# A nanobody facing a lysine among small side chains: the DUF302 site

What can a binder do with a lone lysine on a mostly nonpolar helical surface, with two acids close by? That is the puzzle set by the target, a DUF302 domain-containing protein from Actinomycetes, shown here perhaps as only one domain. The binder is a nanobody of 117 residues. Structures and outcomes here are all computed; none is a laboratory measurement.

Target sequence: MNLRTRHLQVFGVIDHAAAARTAGLTMLFETVIVFGNPAVGTALMLADPRIGYDLPMRMLVRALPTGGSEIVYRDPMTLASEYDLADVVPVLEKLSSLLLDIADGIR

Starting nanobody, the first parent: QVQLVESGGGLVQAGGSLRLSCAASGITSDLLYMAWYRQDPGKQRALVARIYSTGRAYYDDSVKGRFTISRDNAKNTVHLQMNSLKPEDTAVYYCNAYSDEDFEEYWGQGTQVTVSS

Both chains are numbered sequentially from their first residue, so antibody numbering schemes do not apply.

The lysine is the target's Lys94. Around it lie the target's Ala39, Val40, Ala43, Leu46, Ala47, Pro90 and Val91, with Asp84 and Asp87 supplying negative charge. The starting nanobody has no reliably modelled position on this surface. Each candidate below carries one or more mutations and is compared with the parent, the best design so far.

## CDR2 and its neighbors in CDR1 and CDR3

Q: In CDR2, R50Y removes a positive charge, Y52R adds one, and R56W replaces another with a large aromatic ring. How does this candidate compare with the parent?

A: It ranks worse, and the parent stays. Neither design is placed confidently on the target, so no contacts explain the result, and the three mutations cannot be separated.

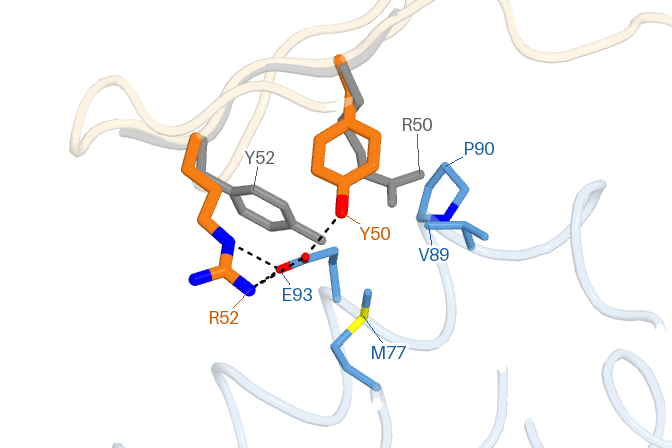
Close-up of Y52R and R50Y, with the old side chains gray, the new ones orange and the target's Met77, Val89, Pro90 and Glu93 blue; the old binder is laid onto the new pose. Each close-up shows one of several predicted models, with close polar atoms joined by dashes; the description keeps to bonds found in a majority of the models.

Q: What if CDR2 takes R50Q and Y52L, while F103I in CDR3 swaps an aromatic ring for a branched aliphatic chain?

A: This candidate is predicted to impair binding, so the parent is kept. Charge is lost at 50 and aromaticity at 52 and 103, but without a dependable pose before or after, none of these losses can be blamed.

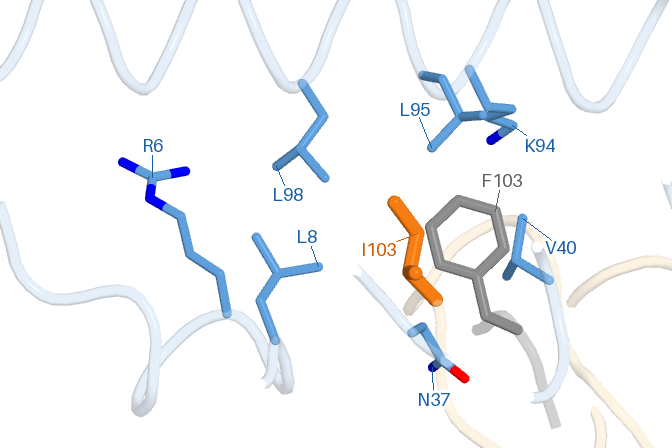
Close-up of F103I with the target's Arg6, Leu8, Asn37, Val40, Lys94, Leu95 and Leu98.

Q: Now one mutation falls in each CDR: L32R in CDR1, Y52H in CDR2 and Y98F in CDR3. Does the mixture help?

A: Predicted binding is reduced, and the parent is unchanged. The model still cannot settle where either binder sits, so the contacts are silent on the cause.

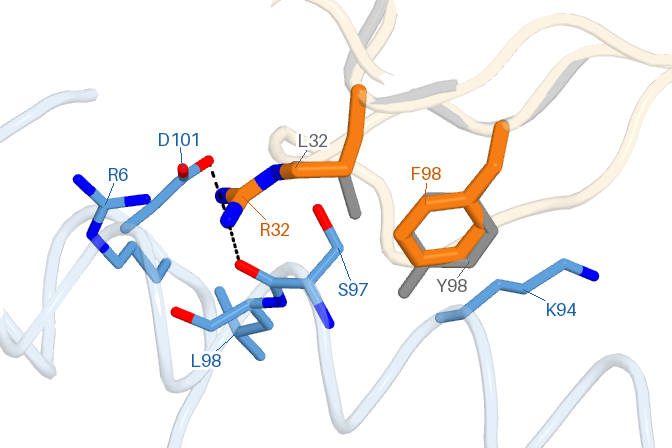
Close-up of L32R and Y98F with the target's Arg6, Lys94, Ser97, Leu98 and Asp101; the old binder is laid onto the new pose.

Q: Three swaps are conservative: L32I in CDR1, R50K in CDR2 and D100E in CDR3. The fourth, R56F in CDR2, trades charge for an aromatic ring. What happens?

A: The candidate is expected to be a weaker binder than the parent, which remains in place. R56F is the largest chemical change, yet with no trustworthy pose on either side it cannot be singled out.

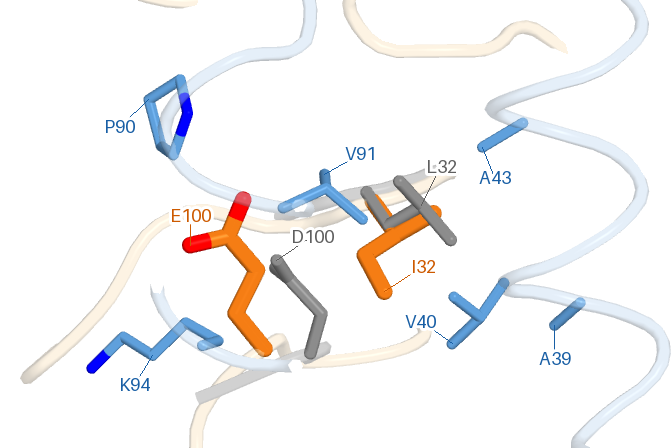
Close-up of L32I and D100E with the target's Ala39, Val40, Ala43, Pro90, Val91 and Lys94; the old binder is laid onto the new pose.

Q: Could more nonpolar character help, with R50Y in CDR2 and D100F and F103M in CDR3?

A: The combination is computed to be unfavorable, and the parent stands. Again neither version has a well-defined placement, so the reason remains open.

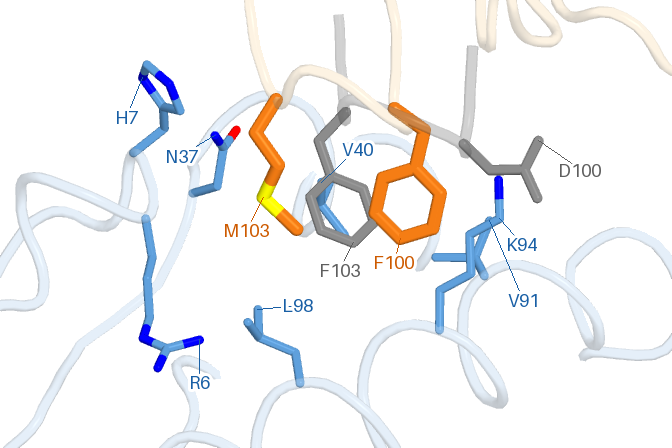
Close-up of F103M and D100F with the target's Arg6, His7, Asn37, Val40, Val91, Lys94 and Leu98.

## The aromatic positions of CDR3

Q: Near the end of CDR3, E105F exchanges a negative charge for a phenyl ring. What does this single mutation do?

A: It ranks far better, and this candidate becomes the parent. Glu105 had no confidently modelled contacts; Phe105 now lies against the target's Ala39, Thr42, Ala43 and Leu46. A likely reason is that a nonpolar ring suits this largely nonpolar patch better than a charged side chain does.

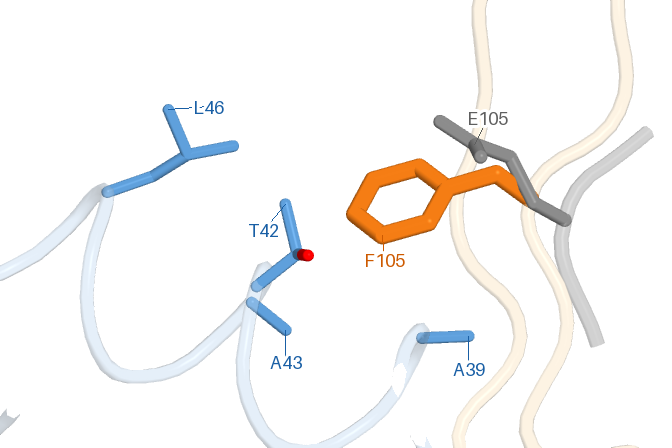
Close-up of E105F with the target's Ala39, Thr42, Ala43 and Leu46.

Q: F105Y keeps the ring and adds one hydroxyl. Is that a small matter here?

A: No: predicted binding is greatly reduced, and the parent keeps Phe105. The packing against Ala39, Thr42, Ala43 and Leu46 is no longer modelled with confidence. The hydroxyl is the only chemical difference, so its polarity or added size is probably poorly tolerated in this patch.

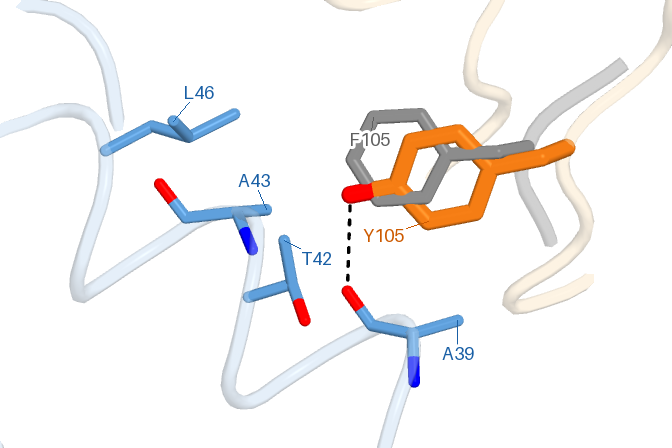
Close-up of F105Y with the target's Ala39, Thr42, Ala43 and Leu46.

Q: Elsewhere in CDR3, Y98V replaces an aromatic side chain with a small aliphatic one. Can valine do the job?

A: It ranks far worse, so Tyr98 stays in the parent. Tyr98 covers the target's Ala39 and Ala43, whereas the valine version loses its confident pose altogether. Valine is nonpolar too, which suggests that the size or aromaticity of the side chain matters here.

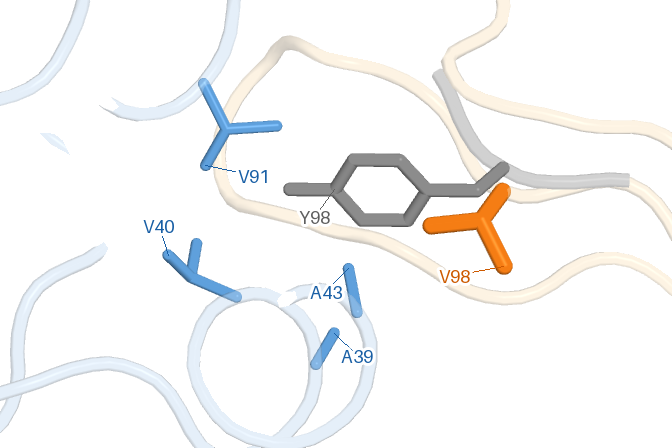
Close-up of Y98V with the target's Ala39, Val40, Ala43 and Val91; the variant is laid onto the earlier design's pose.

## Around Asp87 and Lys94

Q: T54K puts a positive charge in CDR2, while D100G and F103L trim CDR3. How does the set fare?

A: The candidate is predicted to impair binding, and the parent is retained. Thr54 hydrogen-bonds to the target's Asp87; Lys54 instead reaches the backbone of Ala86. Position 100 keeps only a marginal contact with Lys94, losing those with Pro90 and Val91. Leu103 still packs against Val40 and Lys94, exchanging Leu98 for Val91. Elsewhere, Leu32 loses Val88, Tyr58 loses its hydrogen bond to Asp87, and Tyr98 loses Ala39. The shared cost cannot be assigned to one mutation.

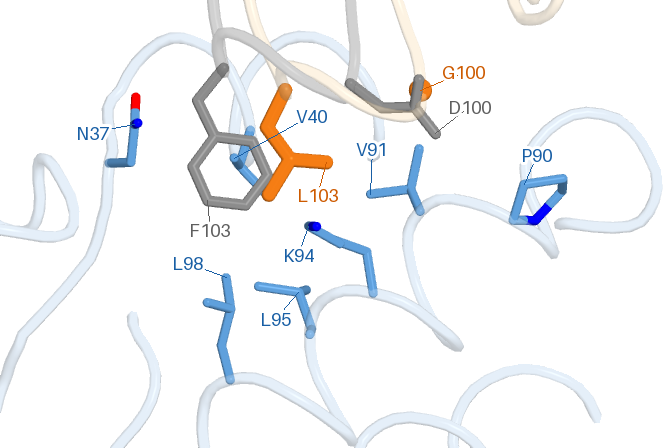
Close-up of F103L and D100G with the target's Asn37, Val40, Pro90, Val91, Lys94, Leu95 and Leu98.

Q: Y52D replaces a CDR2 aromatic ring with a short acid. Does that suit this spot?

A: It is expected to be a much weaker binder, and the parent holds. Tyr52 packs against the target's Asp87 and Val88; with Asp52 the confident pose disappears. Placing a negative charge near Asp87 while giving up the ring is a plausible cause.

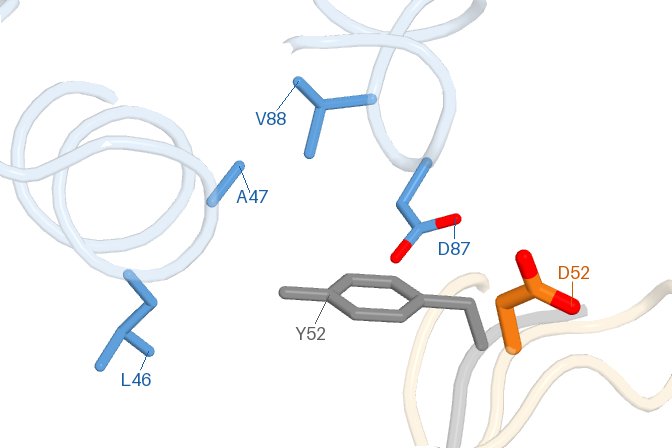
Close-up of Y52D with the target's Leu46, Ala47, Asp87 and Val88.

Q: What if three aromatic side chains become more polar at once, through Y52H in CDR2 and F103Q and F105Q in CDR3?

A: Predicted binding is much reduced, leaving the parent as it was. Tyr52 had Asp87 and Val88, Phe103 had Val40, Lys94 and Leu98, and Phe105 had Ala39, Thr42, Ala43 and Leu46. None of these contacts survives in a confident pose. Losing nonpolar surface probably hurts, though the shares are unknown.

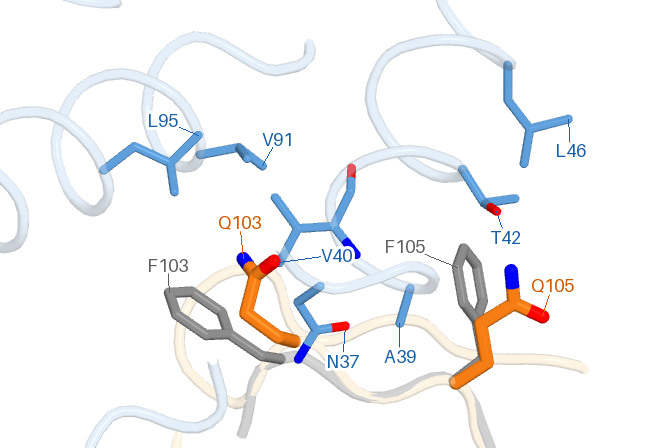
Close-up of F103Q and F105Q with the target's Asn37, Ala39, Val40, Thr42, Leu46, Val91 and Leu95; the variant is laid onto the earlier design's pose.

Q: Y52L keeps position 52 nonpolar but removes its ring. Is that enough?

A: It ranks worse, and Tyr52 remains in the parent. Leu52 still touches Asp87 but loses Val88. Tyr33 gains packing on Ala43 and a hydrogen bond to its backbone, and Arg50 packs on Leu46. Against that, Leu32 loses Pro90, Tyr58 its hydrogen bond to Asp87, and Glu101 its salt bridge with Lys94. The smaller, non-aromatic side chain seems a poorer fit, despite the new contacts.

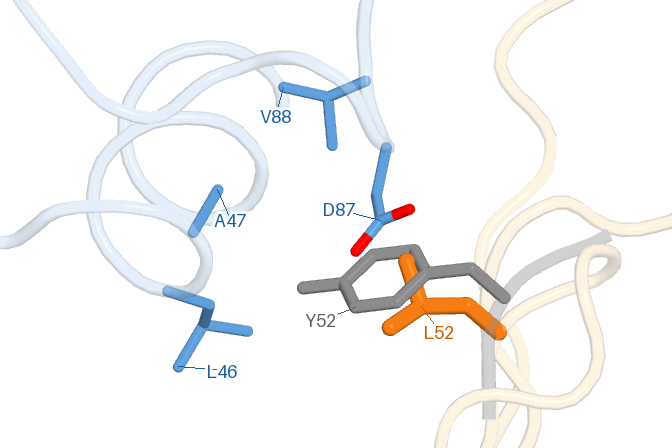
Close-up of Y52L with the target's Leu46, Ala47, Asp87 and Val88.

## Charge beside Lys94, rings beside the helices

Q: R50K in CDR2 preserves charge, Y98F in CDR3 removes a hydroxyl, and F103E in CDR3 turns a ring into an acid. What is the net effect?

A: This candidate is predicted to improve binding and becomes the parent. Lys50 keeps the hydrogen bond to the backbone of the target's Leu46, and Phe98 keeps Ala39 and Ala43. Glu103 retains Val40, gains a hydrogen bond to Asn37 and forms a salt bridge with Lys94, while Glu101 gives up its own. Thr54 also packs on Asp87, and the backbone of Asp100 hydrogen-bonds to Lys94. Opposite charges make Glu103 a likely contributor, but the mutations were not tested apart.

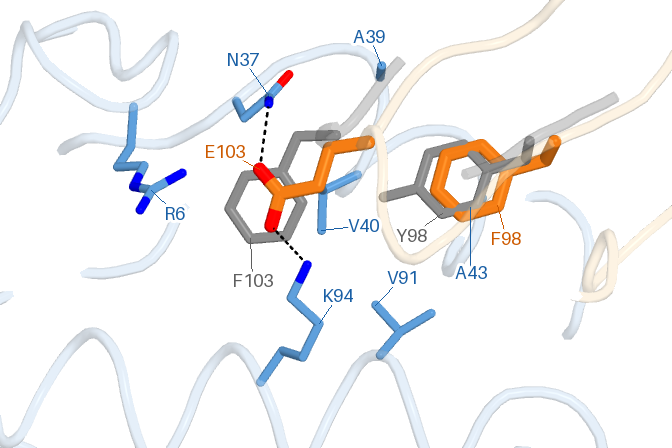
Close-up of F103E and Y98F with the target's Arg6, Asn37, Ala39, Val40, Ala43, Val91 and Lys94.

Q: F98K swaps the CDR3 ring for a long, positively charged chain. Can length replace aromaticity?

A: It is computed to be strongly unfavorable, and the parent keeps Phe98. The packing on Ala39 and Ala43 gives way to an unreliable pose. A charged side chain is probably a poor match for two alanines.

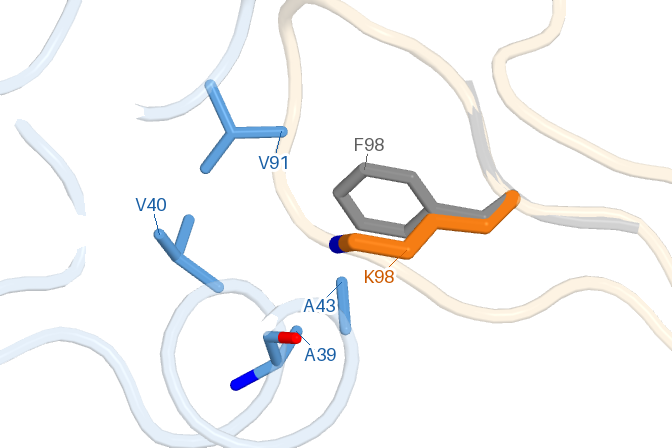
Close-up of F98K with the target's Ala39, Val40, Ala43 and Val91; the variant is laid onto the earlier design's pose.

Q: Y33F in CDR1 drops a hydroxyl, Y52R in CDR2 adds charge, and E103D in CDR3 shortens an acid. Does the interface hold?

A: The candidate ranks far worse, and the parent survives. The binder sits differently: Phe33 leaves Leu46 for Ser97, Leu98 and Asp101, while Arg52 leaves Asp87 and Val88 to pair with Asp101 and Asp104. Asp103 still forms a salt bridge with Lys94, now joined by a backbone hydrogen bond to it and packing on His7, but loses Asn37 and Val40. Pairing with Lys94 is evidently not sufficient by itself; which mutation shifts the pose is unclear.

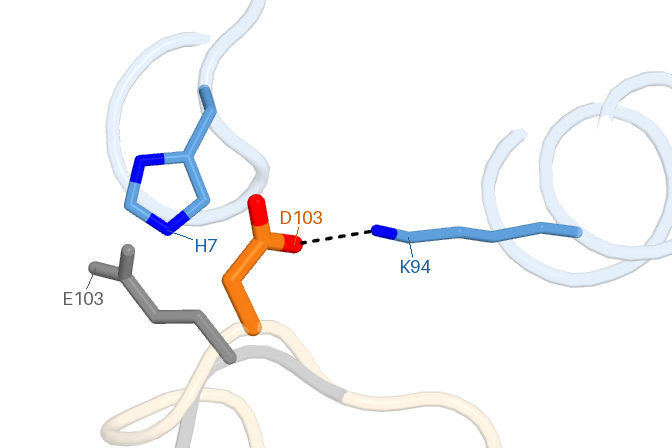
Close-up of E103D with the target's His7 and Lys94; the old binder is laid onto the new pose.

Q: Y33L in CDR1 removes a ring, Y52W and A57T enlarge two CDR2 side chains, and F98Y restores a hydroxyl in CDR3. Where does this leave the design?

A: Predicted binding is improved, and the candidate becomes the parent. Trp52 keeps Asp87 and Val88 and adds Leu46 and Ala47. Tyr98 holds Ala39 and Ala43, Leu33 has only slight contact with Leu46, and residue 57 has no steady contact before or after. Leu32 loses Val88, Tyr58 its bond to Asp87, and Glu103 its bond to Asn37. The larger ring at 52 may outweigh these losses, but the mutations came together.

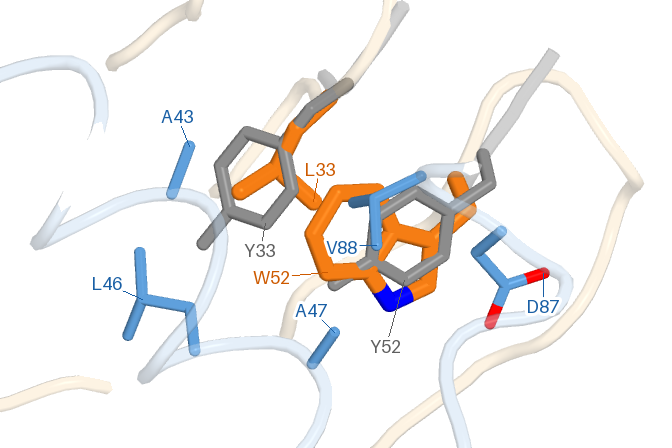
Close-up of Y52W and Y33L with the target's Ala43, Leu46, Ala47, Asp87 and Val88.

## What this surface asks of a binder

That last candidate is the overall best, predicted to be far better than the starting nanobody, with a confidently modelled interface.

Final nanobody: QVQLVESGGGLVQAGGSLRLSCAASGITSDLLLMAWYRQDPGKQRALVAKIWSTGRTYYDDSVKGRFTISRDNAKNTVHLQMNSLKPEDTAVYYCNAYSDEDEEFYWGQGTQVTVSS

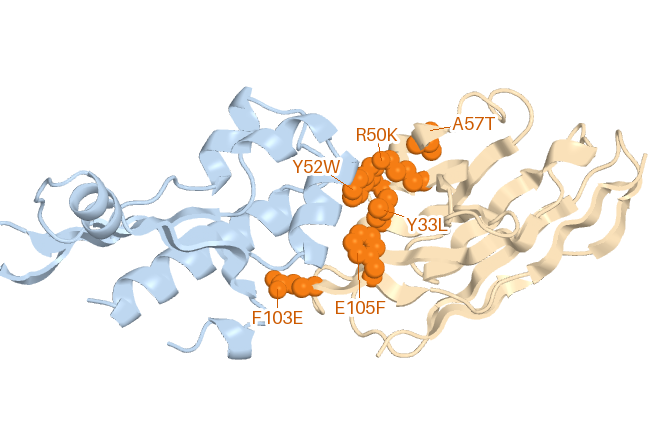
The whole final complex, with the target pale blue, the binder pale orange and the side chains that differ from the start shown as orange spheres.

The predictions favor a nonpolar ring at binder position 105, against Ala39, Thr42, Ala43 and Leu46. Phe is the choice there; Tyr fails alone, and Gln fails in company. Position 98 favors Tyr or Phe over Val or Lys. Position 52 favors a large aromatic, Tyr or Trp; Leu is weaker and Asp much weaker, while His and Arg appear only in losing combinations.

Around the charges, the evidence is more tentative. Glu103 pairs with Lys94 and packs on Val40 in the best design, though Phe103 also served an earlier parent. Lys50 or Arg50 can reach the backbone of Leu46. Thr54 and Arg56 engage Asp87, with Arg56 also pairing with Asp84, so keeping both is the cautious choice. At position 100 it is the backbone that bonds to Lys94, which says little about the best side chain. Above all, the predictions advise against polar or charged replacements at 105, an acid at 52, and the loss of the ring at 98.